# A minibinder against a Thermoflavifilum UPF0102 protein

The target is the UPF0102 protein SAMN05660895_0294 from Thermoflavifilum.

Target sequence: MAVHHQTGKEGEMLARQYLEKLGFEILHQNWRDEHREIDIIARKDKLLVFVEVKTRRGYRGGWPEYAIHAKKEADLLTAAQHYLEENPFEGEVRFDVIAIVFDARQQPHVHHIPDALQ

Starting binder sequence: MTVEELKKKAEERIKEEGFSEKLIKLISAVGEVQFKDLEELEKEAEETGSEEAEKELQEAIEDAAEDLEDDVEYAIILQEQRKKFNQ

Co-folded model of the target and the binder:
């Protein structure tokens, strides 16, 4: 299993836990359609939030990690529109970013930007 | 390149794009975590004089410079989606 995939999975788990501590119900993780992906879809009362998780990895621990990448395009708006066509929601819709940065001691730092498209 | 030179480059790069306050805060907060790690590596390299520590520092600086450009590119994409969302 590639280190890149393991770091991203860990970041998404931390983002989920962060949202749950704020009182959100997690409706989906890694929601996928043909060509679209949303990292987390969560709800709190009449607020539905589409969340993109961006994880920064640490390099400490021997050999430096290469940034493999896949540079992900942020296509959250299009994916959310598709989700809403199949899952209508009567309430407020919001788009958030959660950035997770692992420091050299492997400690995560969580940065939440609510309403990132505003 | 030194850690201080990278920090200045990051500040200039962010200013060039004219990002919103939210995006500036995001990039800066993420960067502060990395810069703190780099400062610790820089101190270790200075204290030991070790070739291994200096190599580790330079690799970390290169990684951080790449991360900065990735963060800026992501923020540009978000700004483009913000324009579509608010139209």
């Amino acid at each position: 299993m590639a280190v890149h995939h393991q770091t991203g999975k860990e970041g998404e788990m931390l983002a989920r836990q962060y949202l749950e501590k704020l009182g959100f119900e997690i409706l989906h993780q890694n929601w996928r359609d043909e060509h679209r992906e949303i990292d987390i879809i969560a709800r709190k009362d009449k607020l539905l939030v589409f969340v993109e998780v961006k994880t920064r990895r640490g390099y400490r621990g021997g050999w430096p990690e290469y940034a493999i990448h896949a540079k992900k395009e942020a296509d959250l708006l299009t994916a959310a529109q598709h989700y809403l066509e199949e899952n209508p929601f009567e309430g407020e819709v919001r788009f958030d970013v959660i950035a997770i940065v692992f420091d050299a001691r492997q400690q995560p730092h969580v940065h939440h930007i609510p309403d990132a498209l505003q | 390149m030194t850690v201080e030179e990278l920090k200045k480059k990051a500040e200039e790069r962010i200013k060039e794009e004219g990002f919103s306050e939210k995006l500036i805060k995001l990039i800066s907060a993420v960067g502060e975590v990395q810069f703190k790690d780099l400062e610790e590596l820089e101190k270790e390299a200075e204290e030991t004089g070790s070739e291994e520590a200096e190599k580790e520092l330079q690799e970390a600086i290169e990684d951080a410079a790449e991360d900065l450009e990735d963060d800026v590119e992501y923020a540009i994409i978000l700004q483009e989606q913000r324009k579509k969302f608010n139209q």

All structures and binding outcomes described here are computed predictions, not measurements.

## The contact faces of helices 2 and 3

Round 1 changes binder valine 33 to proline, aspartate 37 to valine and aspartate 71 to leucine. On helix 2, Val33 rests against target Val101, Asp103 and His109, and Asp37 hydrogen-bonds to the target's Ala104 backbone. On helix 3, Asp71 pairs with target Arg56. Predicted affinity falls sharply, and no reliable complex emerges. Proline may distort the helix while both polar contacts are lost, but these effects cannot be separated.

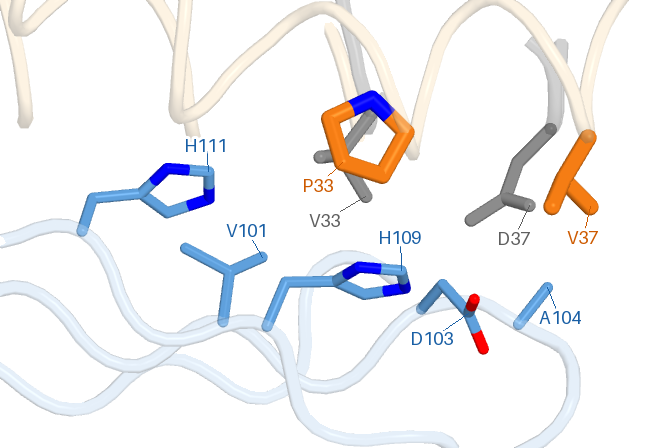
Valine 33 to proline and aspartate 37 to valine, with old side chains gray, new ones orange, and target residues including Val101 and Ala104 blue. Dashes in these pictures mark polar contacts in a single prediction; some don't hold up in repeat predictions, and the text doesn't count them.

Round 2 changes glutamate 40 to tyrosine, lysine 84 to tryptophan and phenylalanine 85 to tyrosine. The first two only graze the target, while Phe85 lies against target Leu77, Phe95 and Leu117. The set is predicted to be neutral. Tyr85 keeps those partners, and the other new rings find little to hold.

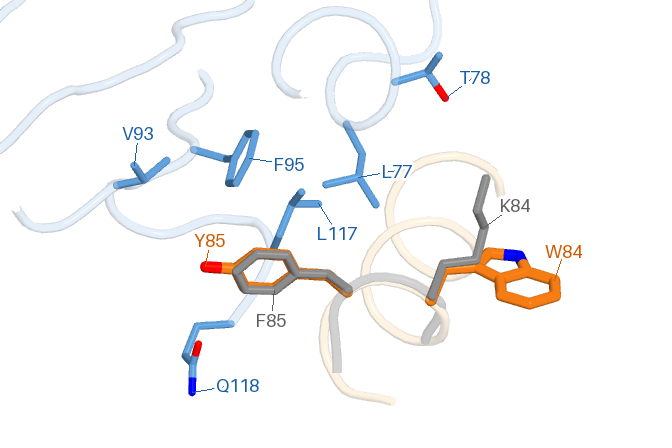
Phenylalanine 85 to tyrosine and lysine 84 to tryptophan, with target Leu77, Phe95 and Leu117.

In round 3, lysine 22 to phenylalanine replaces a residue that touches target Ile113 and hydrogen-bonds to the backbone of Pro114 and Asp115. Predicted affinity is lower. The ring reaches target Val97, Ile113 and Ala116, but this packing apparently does not repay the lost hydrogen bonds.

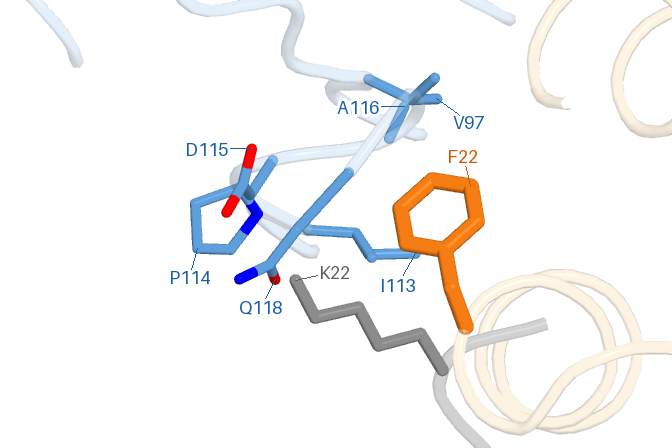
Lysine 22 to phenylalanine, with target Ile113, Pro114 and Asp115.

Round 4 combines leucine 26 to methionine, aspartate 67 to glutamate and phenylalanine 85 to lysine. The original residues meet target Ile113, Arg56 and the Leu77 patch, respectively. Predicted affinity holds steady. Met26 retains Ile113, Glu67 forms a salt bridge with Arg56, and Lys85 still touches target Leu77 and Phe95. Each mutation may be tolerated, or gains may offset losses.

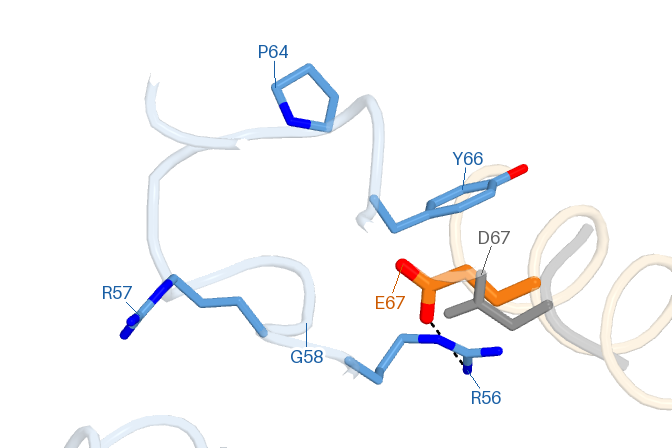
Aspartate 67 to glutamate, near target Arg56.

## Helix 2 along the target's strands and loops

Round 5 changes aspartate 37 to glutamate, lengthening the binder residue that meets target Asp103 and Ala104. The mutation is predicted to be deleterious. The local contacts survive, including the backbone hydrogen bond, although binder Ile77 and Gln81 leave target Ala74. The contacts offer no clear explanation.

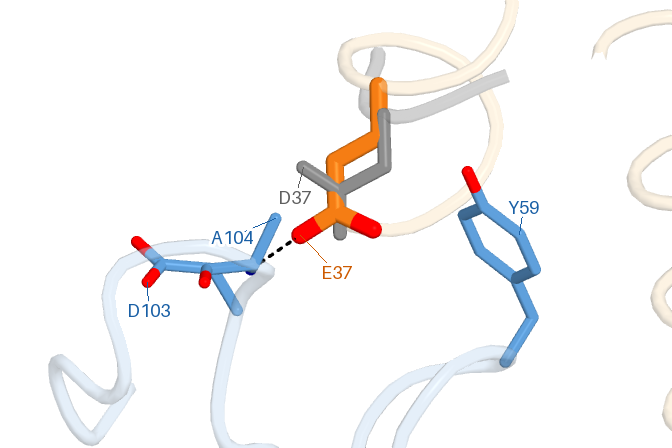
Aspartate 37 to glutamate, with target Asp103 and Ala104.

Round 6 tries leucine 26 to glutamate, where the binder leans on target Ile113. Predicted affinity falls. Glu26 still reaches Ile113, but binder Ala29 and Val30 lose target His111 and Val101. Keeping a charge away from water on this nonpolar surface is probably costly.

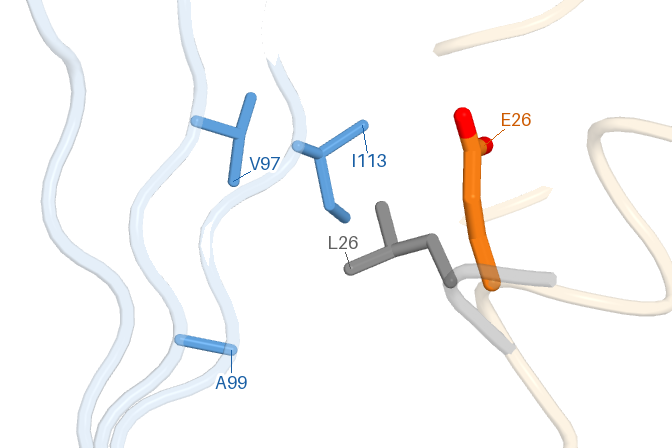
Leucine 26 to glutamate, with target Val97, Ala99 and Ile113.

Round 7 alters the same Ile113 contact with leucine 26 to arginine. Predicted affinity is far lower, and the binder has no dependable placement. Since both charges fare poorly, the site seems to prefer a hydrophobic side chain.

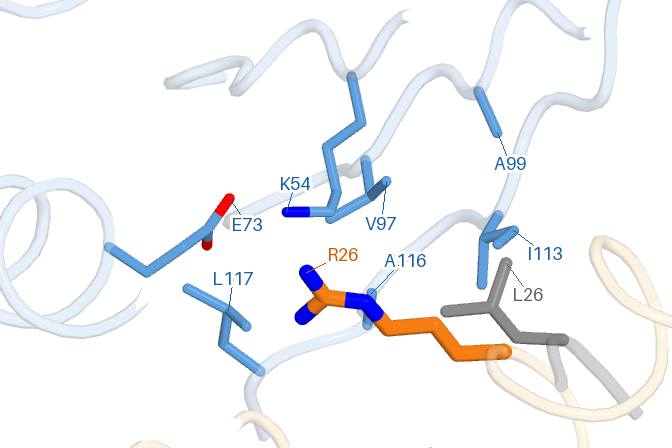
Leucine 26 to arginine, with target Val97, Ala99 and Ile113.

## Helix 3 beside the target's helix

Round 8 changes binder glutamate 73 to tyrosine, at a position with no lasting target contact. Predicted affinity is essentially unchanged. The ring only brushes target Lys71, probably too lightly to matter.

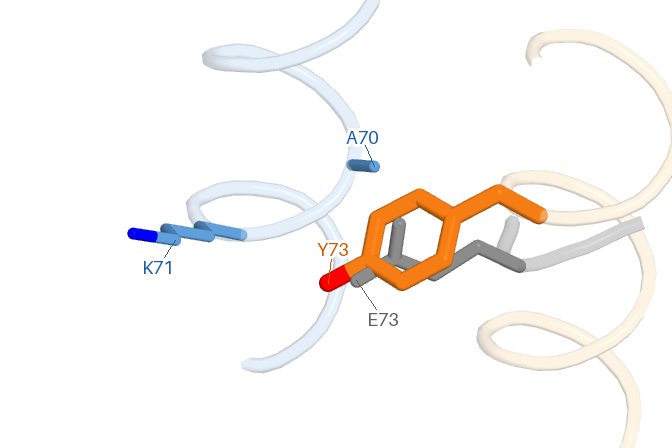
Glutamate 73 to tyrosine, near target Ala70 and Lys71.

In round 9, isoleucine 77 to glycine removes a binder side chain that sits against target Ala74. Predicted affinity rises, and this variant becomes the parent sequence. Gly77 scarcely reaches Ala74, and no new contact explains the gain. Glycine usually destabilizes helices, so relief of crowding may outweigh that cost here.

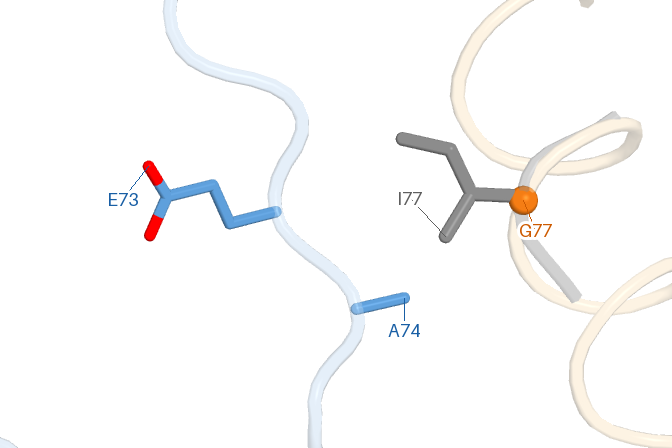
Isoleucine 77 to glycine, with target Glu73 and Ala74.

## Target Arg56 and the flanking surfaces

Round 10 changes glutamine 34 to aspartate, replacing a hydrogen-bond partner of the target's Gly58 backbone. The mutation is predicted to be beneficial and is carried forward. Asp34 forms a salt bridge with target Arg56, and binder Lys84 gains another with target Asp75. Charge pairing appears to serve better here than the neutral hydrogen bond.

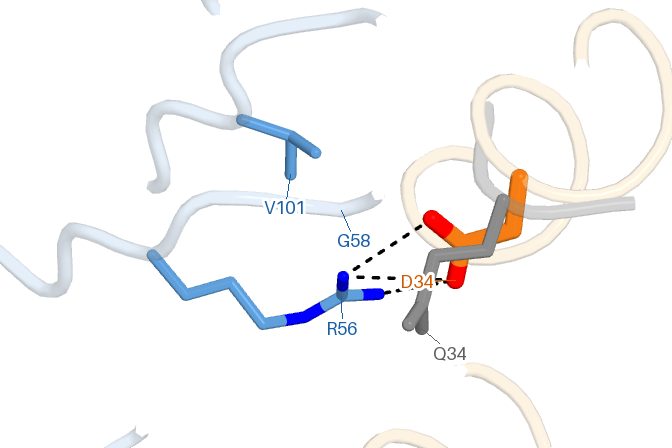
Glutamine 34 to aspartate, with target Arg56 and Gly58.

Round 11 tests phenylalanine 85 to arginine, where the parent sequence touches target Leu77 and Phe95. Predicted affinity stays level. Arg85 keeps both, reaches target Leu117, and adds a salt bridge to Asp115 and a hydrogen bond to Gln118. The cost of ordering and desolvating arginine may cancel these additions.

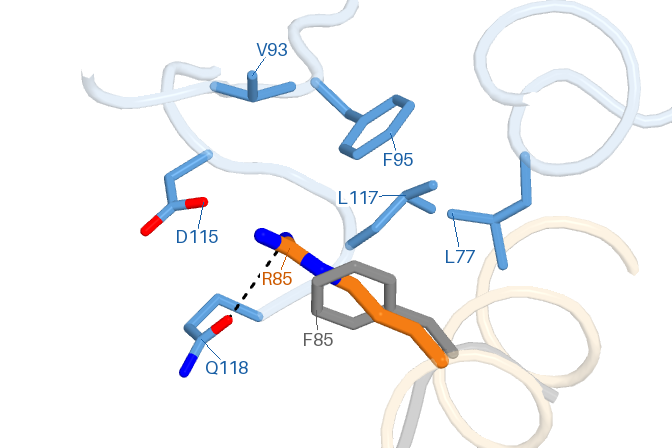
Phenylalanine 85 to arginine, with target Leu77, Phe95, Asp115 and Gln118.

In round 12, alanine 29 to glycine deletes a methyl group resting on target His111. The change is predicted to be neutral. That contact fades, while binder Glu56 and Asp63 pick up target Arg60 and Tyr59. The methyl group probably contributes little.

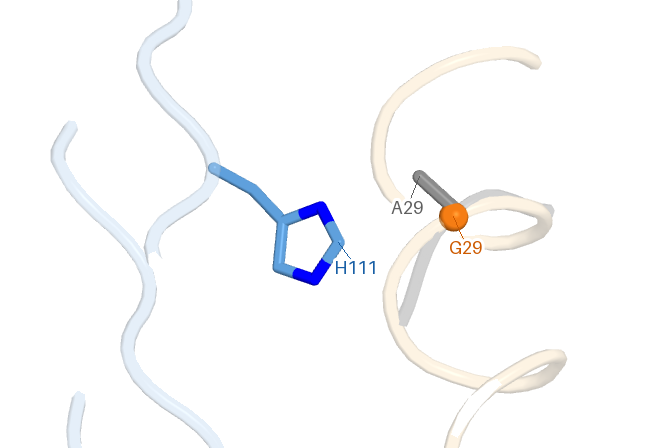
Alanine 29 to glycine, beside target His111.

## Around target Lys54 and the Tyr59 loop

Round 13 changes binder tyrosine 74 to leucine. The tyrosine hydrogen-bonds to target Glu52 and lies against Lys54 and Val97. Predicted affinity falls. Leu74 retains only Lys54, and binder Gln81 and Lys84 lose their hold on the target's helix. Leucine seems too short to span the site.

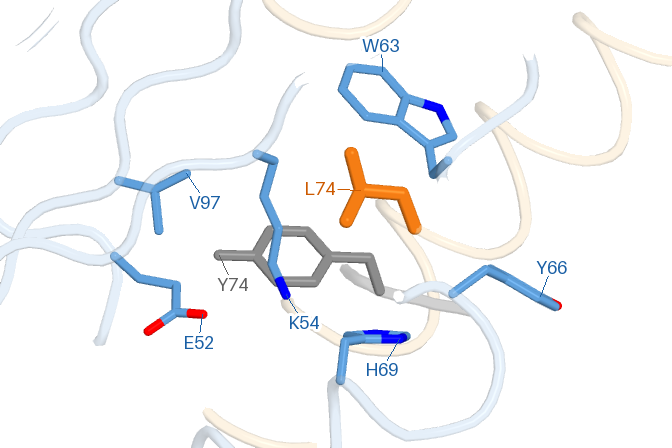
Tyrosine 74 to leucine, with target Glu52, Lys54 and Val97.

Round 14 brings aspartate 34 to tyrosine, leucine 41 to isoleucine and glutamate 56 to leucine. Asp34 pairs with target Arg56, and the other two touch target Tyr59, with Glu56 supplying a hydrogen bond. Together the mutations are predicted to be deleterious. Tyr34 meets Arg56 without a salt bridge, Ile41 keeps Tyr59, and Leu56 nearly loses it. Either missing polar interaction could be responsible.

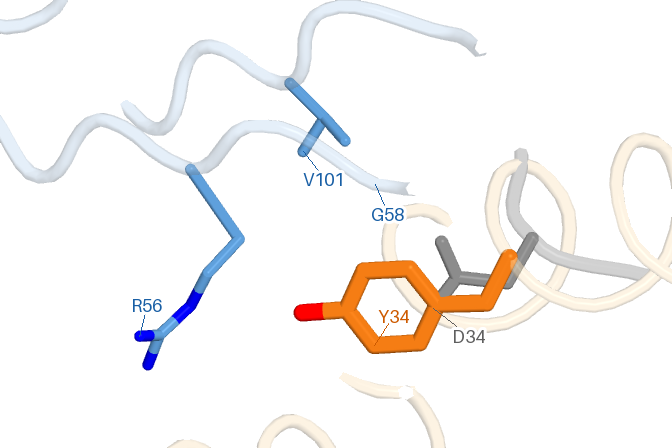
Aspartate 34 to tyrosine, with target Arg56, Gly58 and Val101.

Round 15 changes glycine 31 to lysine, glutamate 59 to glycine and tyrosine 74 to phenylalanine. The first two skim target Arg56 and Gly62, while Tyr74 bonds to target Glu52. Predicted affinity is lower than for the parent sequence. Phe74 touches target Lys54 and Trp63 but lacks the hydroxyl for Glu52, and Lys31 puts positive charge beside Arg56. Repulsion, lost contacts and a more flexible helix are all plausible causes.

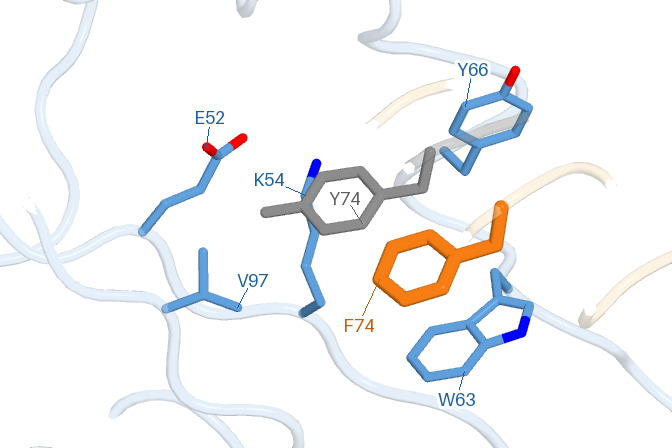
Tyrosine 74 to phenylalanine, with target Glu52, Lys54 and Trp63.

## The nonpolar surfaces and their charged border

In round 16, valine 33 to isoleucine enlarges the binder residue lodged among target Val101, Asp103 and His109. Predicted affinity falls. Ile33 has the same partners, so the contacts do not explain the decline, though the space may be too tight for another carbon.

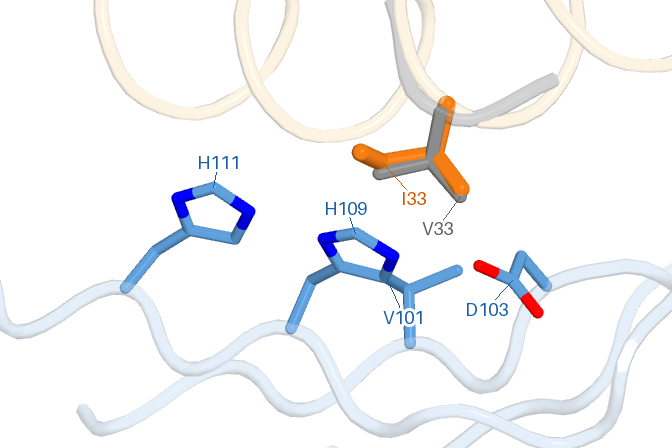
Valine 33 to isoleucine, with target Val101, Asp103 and His109.

Round 17 combines lysine 25 to glutamate, valine 30 to methionine and glutamine 81 to isoleucine. Lys25 has no regular partner, Val30 touches target Val101, and Gln81 meets target Asp75 and the Leu76 backbone. Predicted affinity is higher, and all three mutations enter the parent sequence. Glu25 reaches target Ile113. Met30 covers target Ala99 and Val101, and its backbone hydrogen-bonds to Arg56. Ile81 nestles among target Glu73, Ala74, Leu77 and Leu117. Broader nonpolar packing probably helps, although no single mutation can be credited. Binder Tyr74 loses its bond to target Glu52, suggesting that this bond is dispensable.

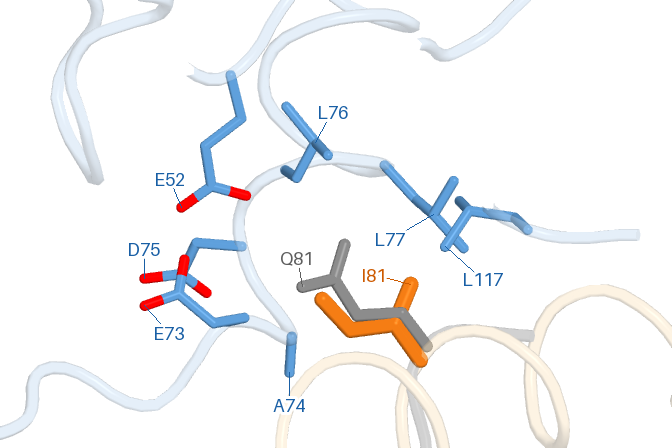
Glutamine 81 to isoleucine, with target Glu73, Ala74, Leu77 and Leu117.

Round 18 changes alanine 60 to serine, glutamate 66 to proline and aspartate 67 to glutamate. Ala60 rests on target Tyr59, both acids pair with target Arg60, and Asp67 also engages target Arg56. Predicted affinity falls steeply, leaving no credible bound arrangement. Proline within helix 3 is the leading suspect, since Glu67 is tolerated in the round 4 combination.

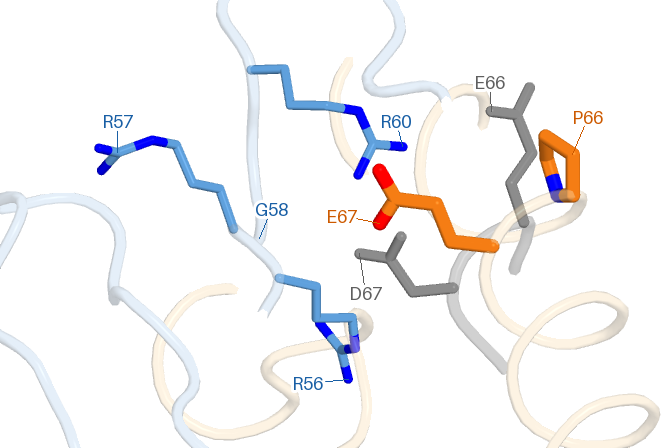
Aspartate 67 to glutamate and glutamate 66 to proline, laid onto the earlier design's pose near target Arg56 and Arg60.

Round 19 changes leucine 26 to tryptophan, glutamate 59 to tryptophan and alanine 60 to valine. Leu26 touches target Val97 and Ile113, Glu59 has no stable partner, and Ala60 meets target Tyr59. The combination is predicted to be strongly deleterious. Trp26 adds target Ala99 and His111, Trp59 finds no partner, and Val60 keeps Tyr59. Binder Glu25 and Ala29 lose their contacts, so the bulky Trp26 may displace its neighbors, though its effect is not isolated.

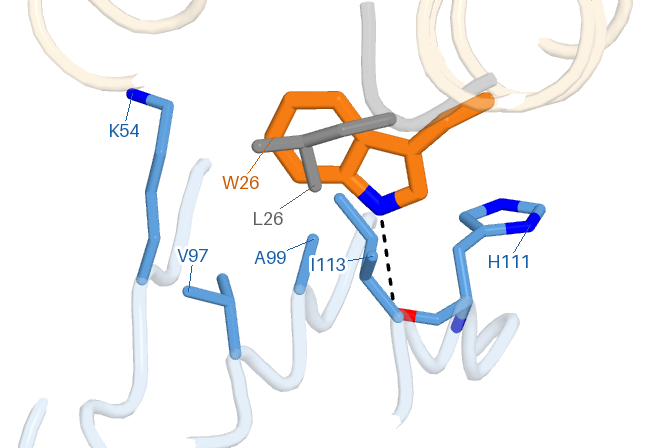
Leucine 26 to tryptophan, with target Val97, Ala99, His111 and Ile113.

## The whole interface

The best design comes from round 17 and carries Glu25, Met30, Asp34, Gly77 and Ile81. Its predicted affinity is far higher than that of the starting binder, and its interface is modelled with confidence.

Final binder sequence: MTVEELKKKAEERIKEEGFSEKLIELISAMGEVDFKDLEELEKEAEETGSEEAEKELQEAIEDAAEDLEDDVEYAIGLQEIRKKFNQ

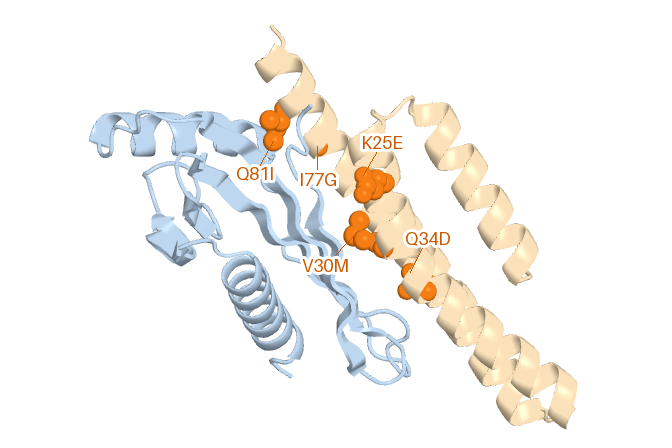
The final complex, with the target pale blue, the binder pale orange and side chains that differ from the start as orange spheres.

On binder helix 2, the predictions favor moderately sized nonpolar residues, Leu26, Met30 and Val33, over the target's Val97, Ala99, Val101 and Ile113. Binder Lys22 and Asp37 flank them with hydrogen bonds to the target's backbone. Acidic residues at binder positions 34, 66, 67 and 71 complement target Arg56 and Arg60. Further along helix 3, the favored arrangement has tyrosine at 74 against target Lys54, glycine at 77 facing target Ala74, and isoleucine at 81 against target Leu77 and Leu117. Binder position 85 accepts aromatic or long basic side chains.

The predictions disfavor charge at binder position 26, longer side chains at 33 or 37, phenylalanine at 22 and leucine at 74. With less certainty, because the mutations come in combinations, they also argue against proline within either helix, tryptophan at 26 and positive charge beside target Arg56.